# Shaping a minibinder against a polyketide cyclase family protein

The target is a protein of the polyketide cyclase / dehydrase and lipid transport family from Planctomycetes bacterium CA13. The sequence used here may represent a single domain.

Target sequence: MSYQILHSVCEAPLEIPSGDIDLRQWLFGLSDEEYQKCAKGHLAAGSSLMPDGTQTSVNVESVGGHLMIQHYLPEISLQNQLKLVSHSDCWLFHLWYVHLKVTWEIEVLPMSATKCLFQNTVVVEHDRLIMKVLTALFFGSMFLRKHNAAETPRFAENLVEMTLRKSENGSIAR

The site is formed mainly by β-strands, whose exposed side chains mix hydrophobic patches with histidines and other polar groups. A 67-residue minibinder meets it with two helices and a loop.

Starting binder: MKYYVKSKNKEFDSKEEFREFLRKRLDEMYKRFLKGEKLSSSELREIHEIFQTLRYGDPDEYFVKAE

In silico complex, binder last:
Amino acid sequence: MSYQILHSVCEAPLEIPSGDIDLRQWLFGLSDEEYQKCAKGHLAAGSSLMPDGTQTSVNVESVGGHLMIQHYLPEISLQNQLKLVSHSDCWLFHLWYVHLKVTWEIEVLPMSATKCLFQNTVVVEHDRLIMKVLTALFFGSMFLRKHNAAETPRFAENLVEMTLRKSENGSIAR
Amino acid sequence: MKYYVKSKNKEFDSKEEFREFLRKRLDEMYKRFLKGEKLSSSELREIHEIFQTLRYGDPDEYFVKAE
């Protein structure tokens, strides 16, 4: 049985058609440098492949003075929807190890022919009630909510930039 | 059965010996990281691949195929 520490949903409008966006290409191609630009606590990012060809994403962040490494595997991997699950390593105050289950869901929802909505959902869980209480006391759901709220518009901006850059290059490389 | 890590030019006699080497390497990299050392992109990818191998995979597949 898992206990929910956080369930955060943040949204940002995008001024491009939803059909122009490929979330898989964006997330799994997100460079270390571009990830770092998207929030103060974003320290590093990368991607890899499982032996069966499944794309994976890894990132490192500092939130509320705690260090986290996410090891994301996709449960849903579509052009307009990613649902990634991580068994994350977390070190409270860079010292005390805690295992967290983090679900990161990104979705692009059409609004009109020229606009869509970027939705960033993060769920954090622990498998023990006592650890949920201790982790919630040290993390404070407010730090995580503030982090998610800060990163969402910057992720959205980066997504649009990379999509437009790719569209231009694709037209030129024709 | 022998396990080979190309980047270390090292062979192991068993799966458990290989997994122990991976745990030791992961711990070493985590210790550096916890001290505040910045990890390169390739180091982060190595941490990630070791983690996934130890948690989900067959060590032979993960590292032998990568090299």

Binder helix 1 lies against target Val60, Leu67, Ile69, Asp89 and Trp91. Helix 2 runs from target Ala44 past His71 to His87, and the following loop reaches target Met50 and Pro51. All structures and binding effects described here come from computation rather than experiment. Each design is compared with the working design, the best one so far.

## The two helices on the sheet

With Y30R/R55E, the binder ends up with weaker predicted binding. Binder Tyr30 touches target Ile69 and Trp91 and hydrogen-bonds to Asp89; arginine keeps Trp91 and forms a salt bridge with Asp89, but loses Ile69. On helix 2, Arg55 hydrogen-bonds to target His87, which glutamate only grazes. A negative charge near the strand bearing target Asp89 may be unfavorable, although the pair does not separate the two effects. Neither substitution is kept.

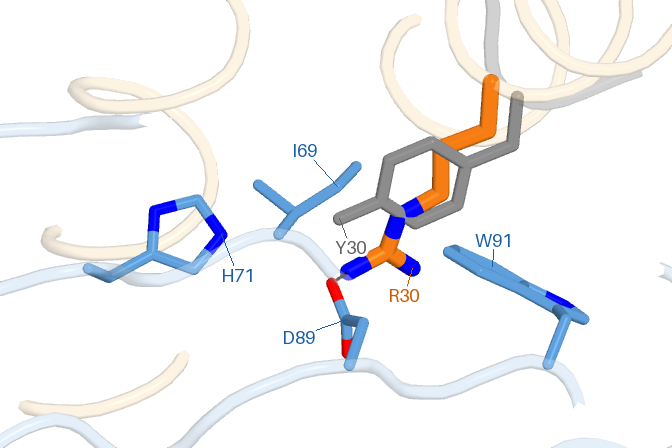
Y30R beside target Ile69, His71, Asp89 and Trp91, with the old side chain in gray, the new one in orange and target residues in blue. In every panel, a dashed line is a polar contact in that particular model; the description keeps to bonds found in a majority of the models.

The F33Y/L44V pair seems not to matter for predicted binding. Phe33, on helix 1, covers target Val60, Leu67 and Ile69, whereas tyrosine touches only Val60. On helix 2, shortening Leu44 to valine retains target Ala44 and Val58 but gives up Ala45 and Val60. New contacts elsewhere, including binder Leu34 with target Leu67 and His94, may compensate. The working design is unchanged.

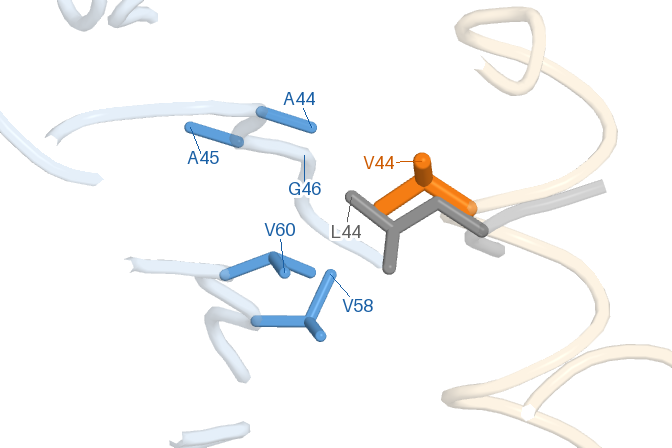
L44V near target Ala44, Ala45, Val58 and Val60.

Once Q52L is made, the binder is expected to grip the target more tightly. Gln52, on helix 2, lies against target Met50 and Leu73 without a hydrogen bond. Leucine touches Met50 and Thr56, while binder Leu44 loses contact with target Val60. The likely benefit is that a nonpolar side chain replaces an amide that is costly to bury without a partner. Q52L enters the working design.

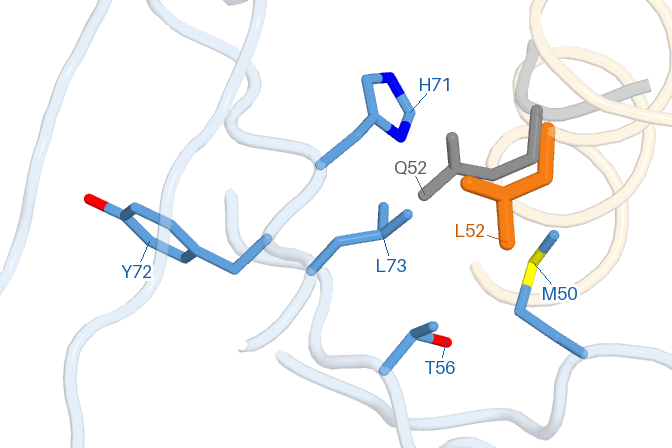
Q52L among target Met50, Thr56, His71 and Leu73.

## The loop and the edges of the interface

With L26Y/D58M, the modelled binder appears to bind just as tightly. Neither original residue makes a steady target contact. Tyr26, on helix 1, hydrogen-bonds to target His71 and Asp89, and Met58, in the loop, meets target Met50 and Pro51. However, binder Tyr30 loses target Ile69 and Asp89, so the gains may partly be an exchange of contacts between tyrosines. The pair is set aside.

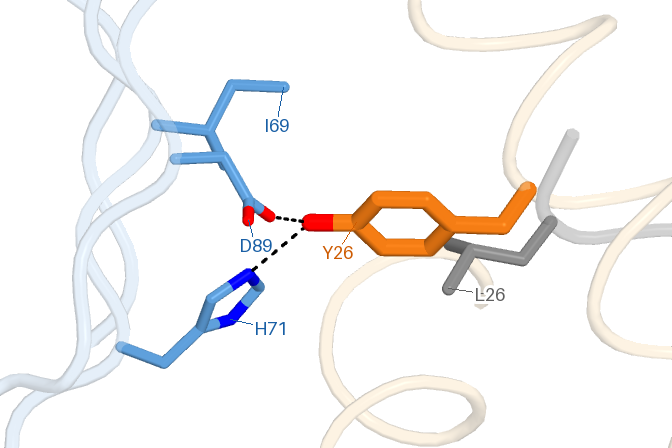
L26Y near target Ile69, His71 and Asp89.

Comparing Y62M with the working design gives a tie in predicted binding, and tyrosine stays. This loop residue rests against target Pro51, while methionine finds no steady partner. The ring's contact apparently contributes little.

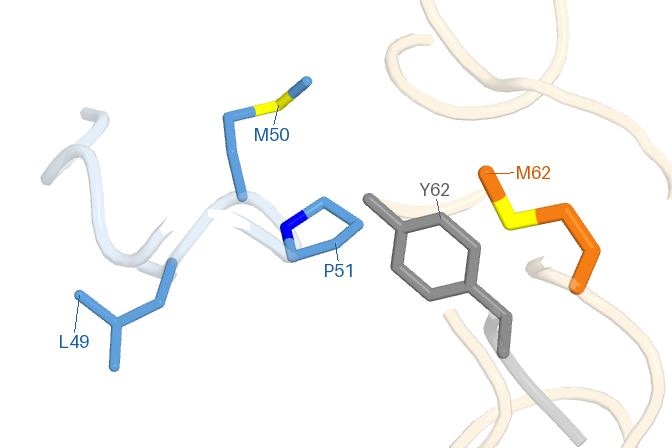
Y62M near target Leu49, Met50 and Pro51.

Next door, E61M is likely to be neutral for binding. Glutamate and methionine both touch target Pro51, and in the variant binder Tyr62 loses that contact. Extra hydrophobicity at this edge offers no evident return, so Glu61 remains.

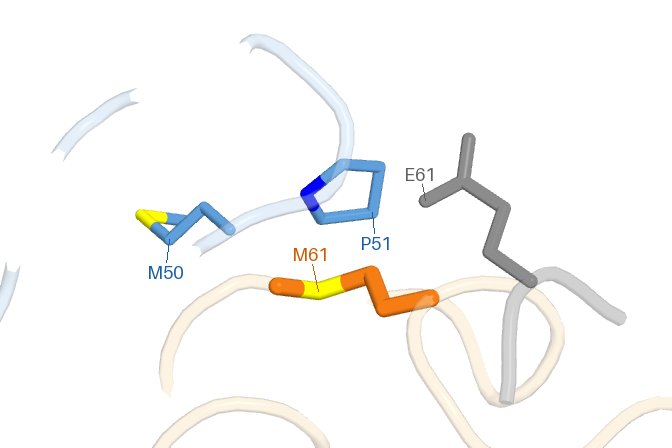
E61M beside target Met50 and Pro51.

As for S41N, the binder is predicted to bind about as well as before. Ser41, on helix 2, only brushes target Asp32. The longer asparagine makes fuller contact but no hydrogen bond, which may explain the lack of effect. It is not adopted.

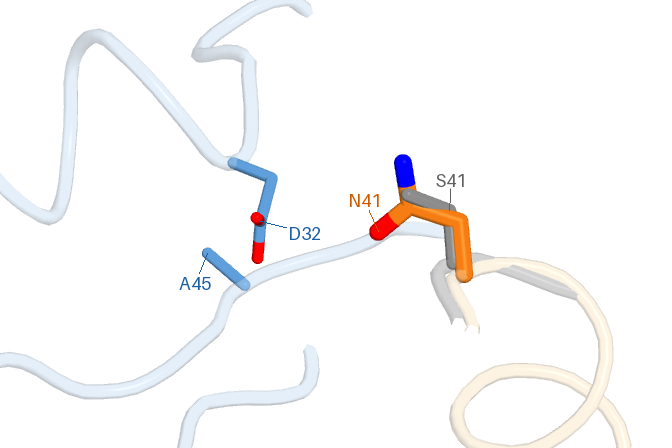
S41N near target Asp32 and Ala45.

## Hydrophobic contacts around target Trp91, Ile69 and Val58

The L34F/E49D pair seems to hurt predicted binding and is dropped. Leu34, on helix 1, touches target Trp91 and His94; phenylalanine keeps both and adds Leu95. On helix 2, aspartate preserves the hydrogen bond from Glu49 to target Ser48 but loses the accompanying packing. The ring may fit awkwardly, or the shorter acid may be responsible; the contacts do not settle which.

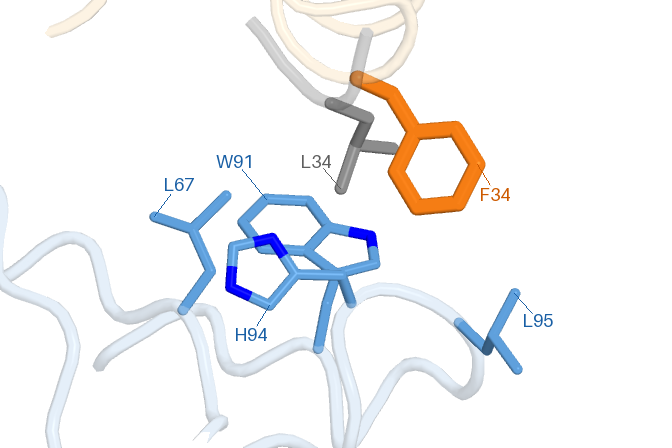
L34F among target Leu67, Trp91, His94 and Leu95.

Once L34S is made, the binder is expected to hold the target about as tightly as the working design does. Serine still touches target Trp91 but loses leucine's contact with His94. Position 34 therefore seems not to need bulk, though leucine is retained.

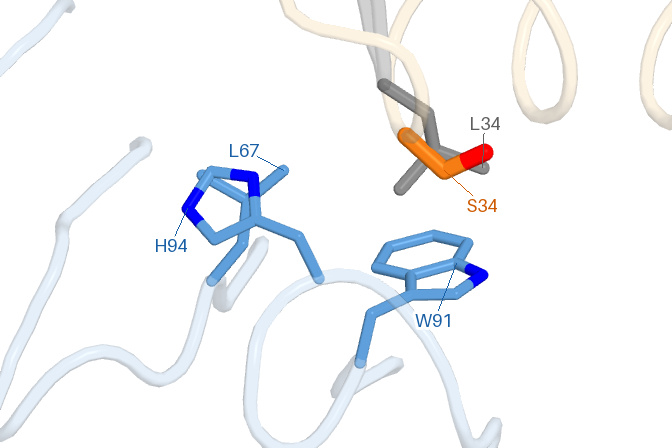
L34S near target Leu67, Trp91 and His94.

With F33I/I47L, the modelled binder appears to bind more tightly. Ile33 touches the same target residues as phenylalanine: Val60, Leu67 and Ile69. On helix 2, Ile47 grazes target His71, and leucine lightly reaches Ile69 as well. Binder Lys38, in the loop between the helices, gains a salt bridge with target Asp32. The aliphatic side chains may let the helices settle better on the sheet, but neither can be credited alone. Both are carried forward.

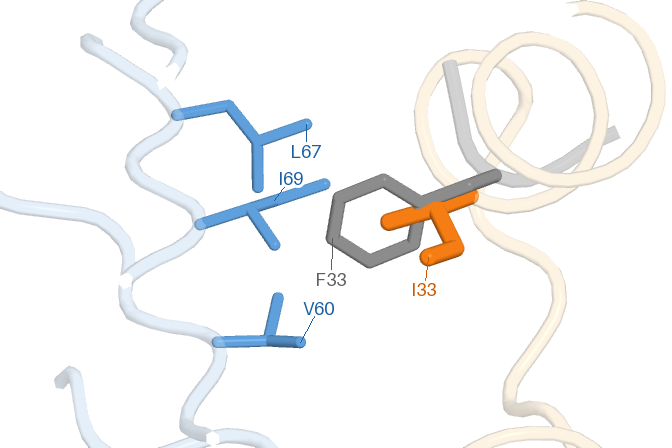
F33I against target Val60, Leu67 and Ile69.

Set against this new working design, Y30K/L44I ties in predicted binding. Lysine trades the hydrogen bonds from Tyr30 to target His71 and Asp89 for a salt bridge with Asp89, keeping Trp91 but losing Ile69. Ile44 matches leucine's contacts with target Ala44, Ala45 and Val58. Elsewhere, binder Ile33 loses target Ile69, and binder Lys38 exchanges its salt bridge for a hydrogen bond to target Gln36. The changes may balance out, and neither substitution is kept.

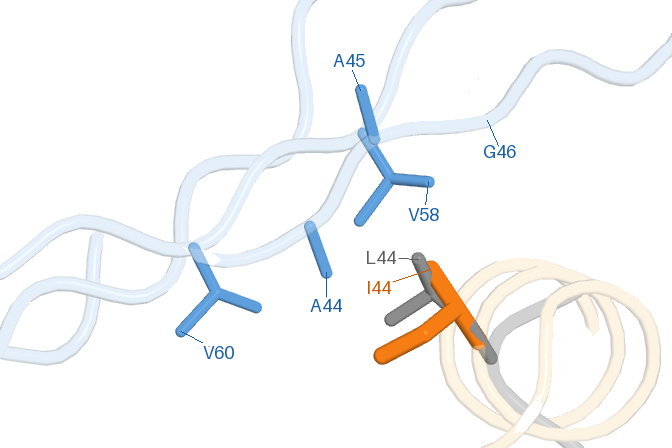
L44I beside target Ala44, Ala45, Val58 and Val60.

## Polar contacts at target His71, Asp89 and Ser48

H48K/Y62M is predicted to be strongly detrimental to binding and is discarded. His48, in the middle of helix 2, hydrogen-bonds to target Thr56 and His71 and also lies against Ser57 and Val58. In the variant the binder sits differently. Lysine loses those hydrogen bonds, instead pairing with target Asp32 and the Ala45 backbone while touching Ala44 and Val58. Met62 loses the tyrosine's contacts with target Met50 and Pro51. Because Y62M alone was neutral earlier, H48K is the probable cause: a flexible, charged chain is a poor substitute for a compact ring that can both donate and accept hydrogen bonds.

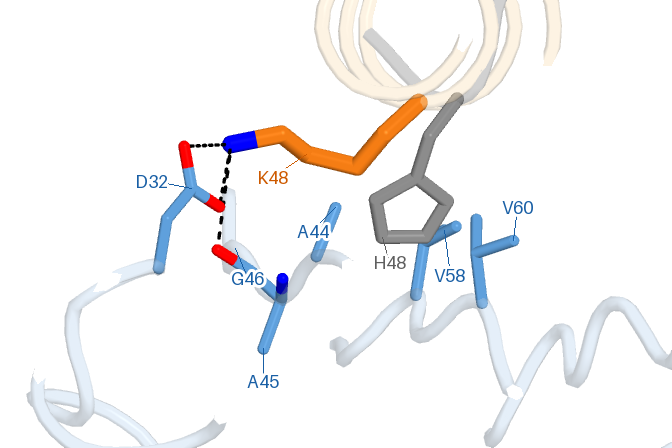
H48K near target Asp32, Ala44, Ala45 and Val58, with the old binder laid onto the new pose.

As for Y30S/R55M, predicted binding ends up about where it was, and the working design stands. Of the target partners of Tyr30, serine keeps only Trp91. Met55 still touches target His87, without arginine's hydrogen bond. Binder Ile33 and His48 also lose packing against target Ile69 and Thr56, respectively. Neither Tyr30 nor Arg55 appears essential, which suggests that the earlier Y30R/R55E penalty arose from what was introduced, perhaps the glutamate.

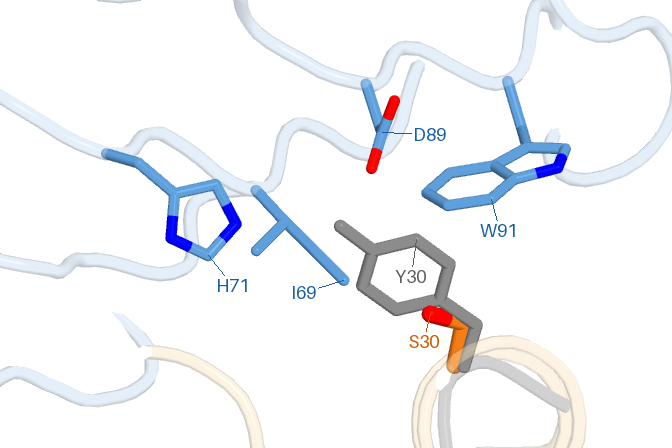
Y30S near target Ile69, His71, Asp89 and Trp91.

The helix 1 pair R25Y/L26Y seems to help predicted binding, and both substitutions are adopted. Position 25 has no steady target contact before or after. Unlike leucine, Tyr26 reaches the target, resting against His71 and hydrogen-bonding to His71 and Asp89. Binder Tyr30 gives up those hydrogen bonds and its contact with target Ile69, against which binder Leu47 now sits firmly. Tyr26 is a plausible contributor, but it brought no net gain alongside D58M. The difference could reflect the intervening F33I/I47L, an indirect effect of Tyr25, or a cost of Met58.

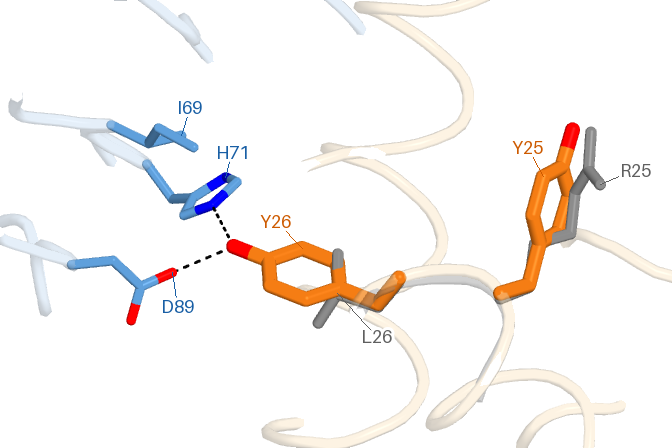
L26Y and R25Y, with target Ile69, His71 and Asp89.

Once E49D/Y62M is made, the expected grip is about as tight as that of the working design, which is retained. Asp49 again keeps the hydrogen bond to target Ser48 but loses the packing. Tyr62 here touches target Leu49 and hydrogen-bonds to its backbone; methionine does neither, while binder Phe63 gains contact with target Met50 and Pro51. This tolerance of Asp49 points tentatively to Phe34 as the liability in L34F/E49D.

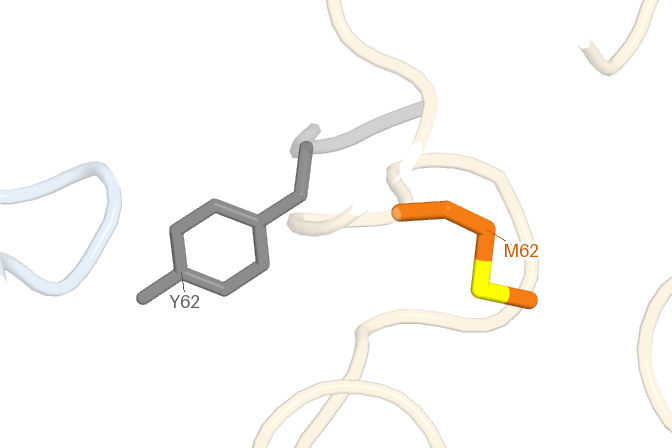
Y62M with the old binder laid onto the new pose and no target residue close enough to draw.

## What the target asks of a binder

The best design carries R25Y/L26Y/F33I/I47L/Q52L. It is predicted to bind far better than the starting binder, and its interface is modelled with confidence.

Final binder: MKYYVKSKNKEFDSKEEFREFLRKYYDEMYKRILKGEKLSSSELRELHEIFLTLRYGDPDEYFVKAE

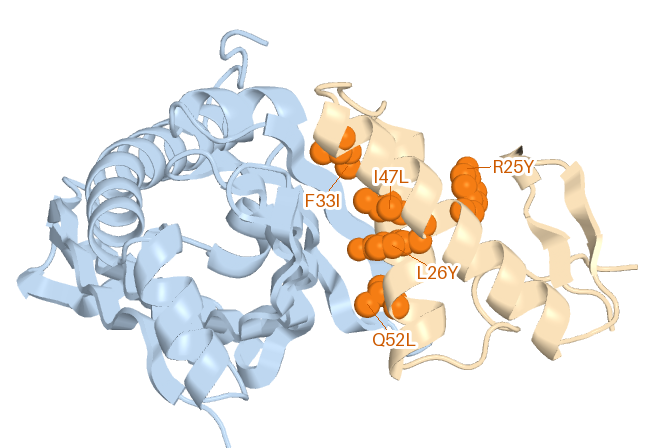
The final complex, with the target in pale blue, the binder in pale orange and side chains that differ from the start as orange spheres.

The predictions favor a polar center surrounded by aliphatic packing. Binder His48 appears to anchor that center through target Thr56 and His71, with Phe51 alongside against target His71 and His87. Tyr26 supplies hydrogen bonds to target His71 and Asp89, although its benefit appears only in combination. Around them, the models favor leucine at binder position 52, against target Met50 and Leu73, and the Ile33/Leu47 pair over target Val60, Leu67 and Ile69. Binder position 44 accepts leucine, isoleucine or valine near target Ala44 and Val58.

Binder positions 30, 41, 61 and 62 look permissive, and position 49 accepts either acid opposite target Ser48. The predictions argue most strongly against lysine at binder position 48 and, less certainly, against glutamate at 55 or phenylalanine at 34. Additional contacts, even salt bridges, do not by themselves improve predicted binding.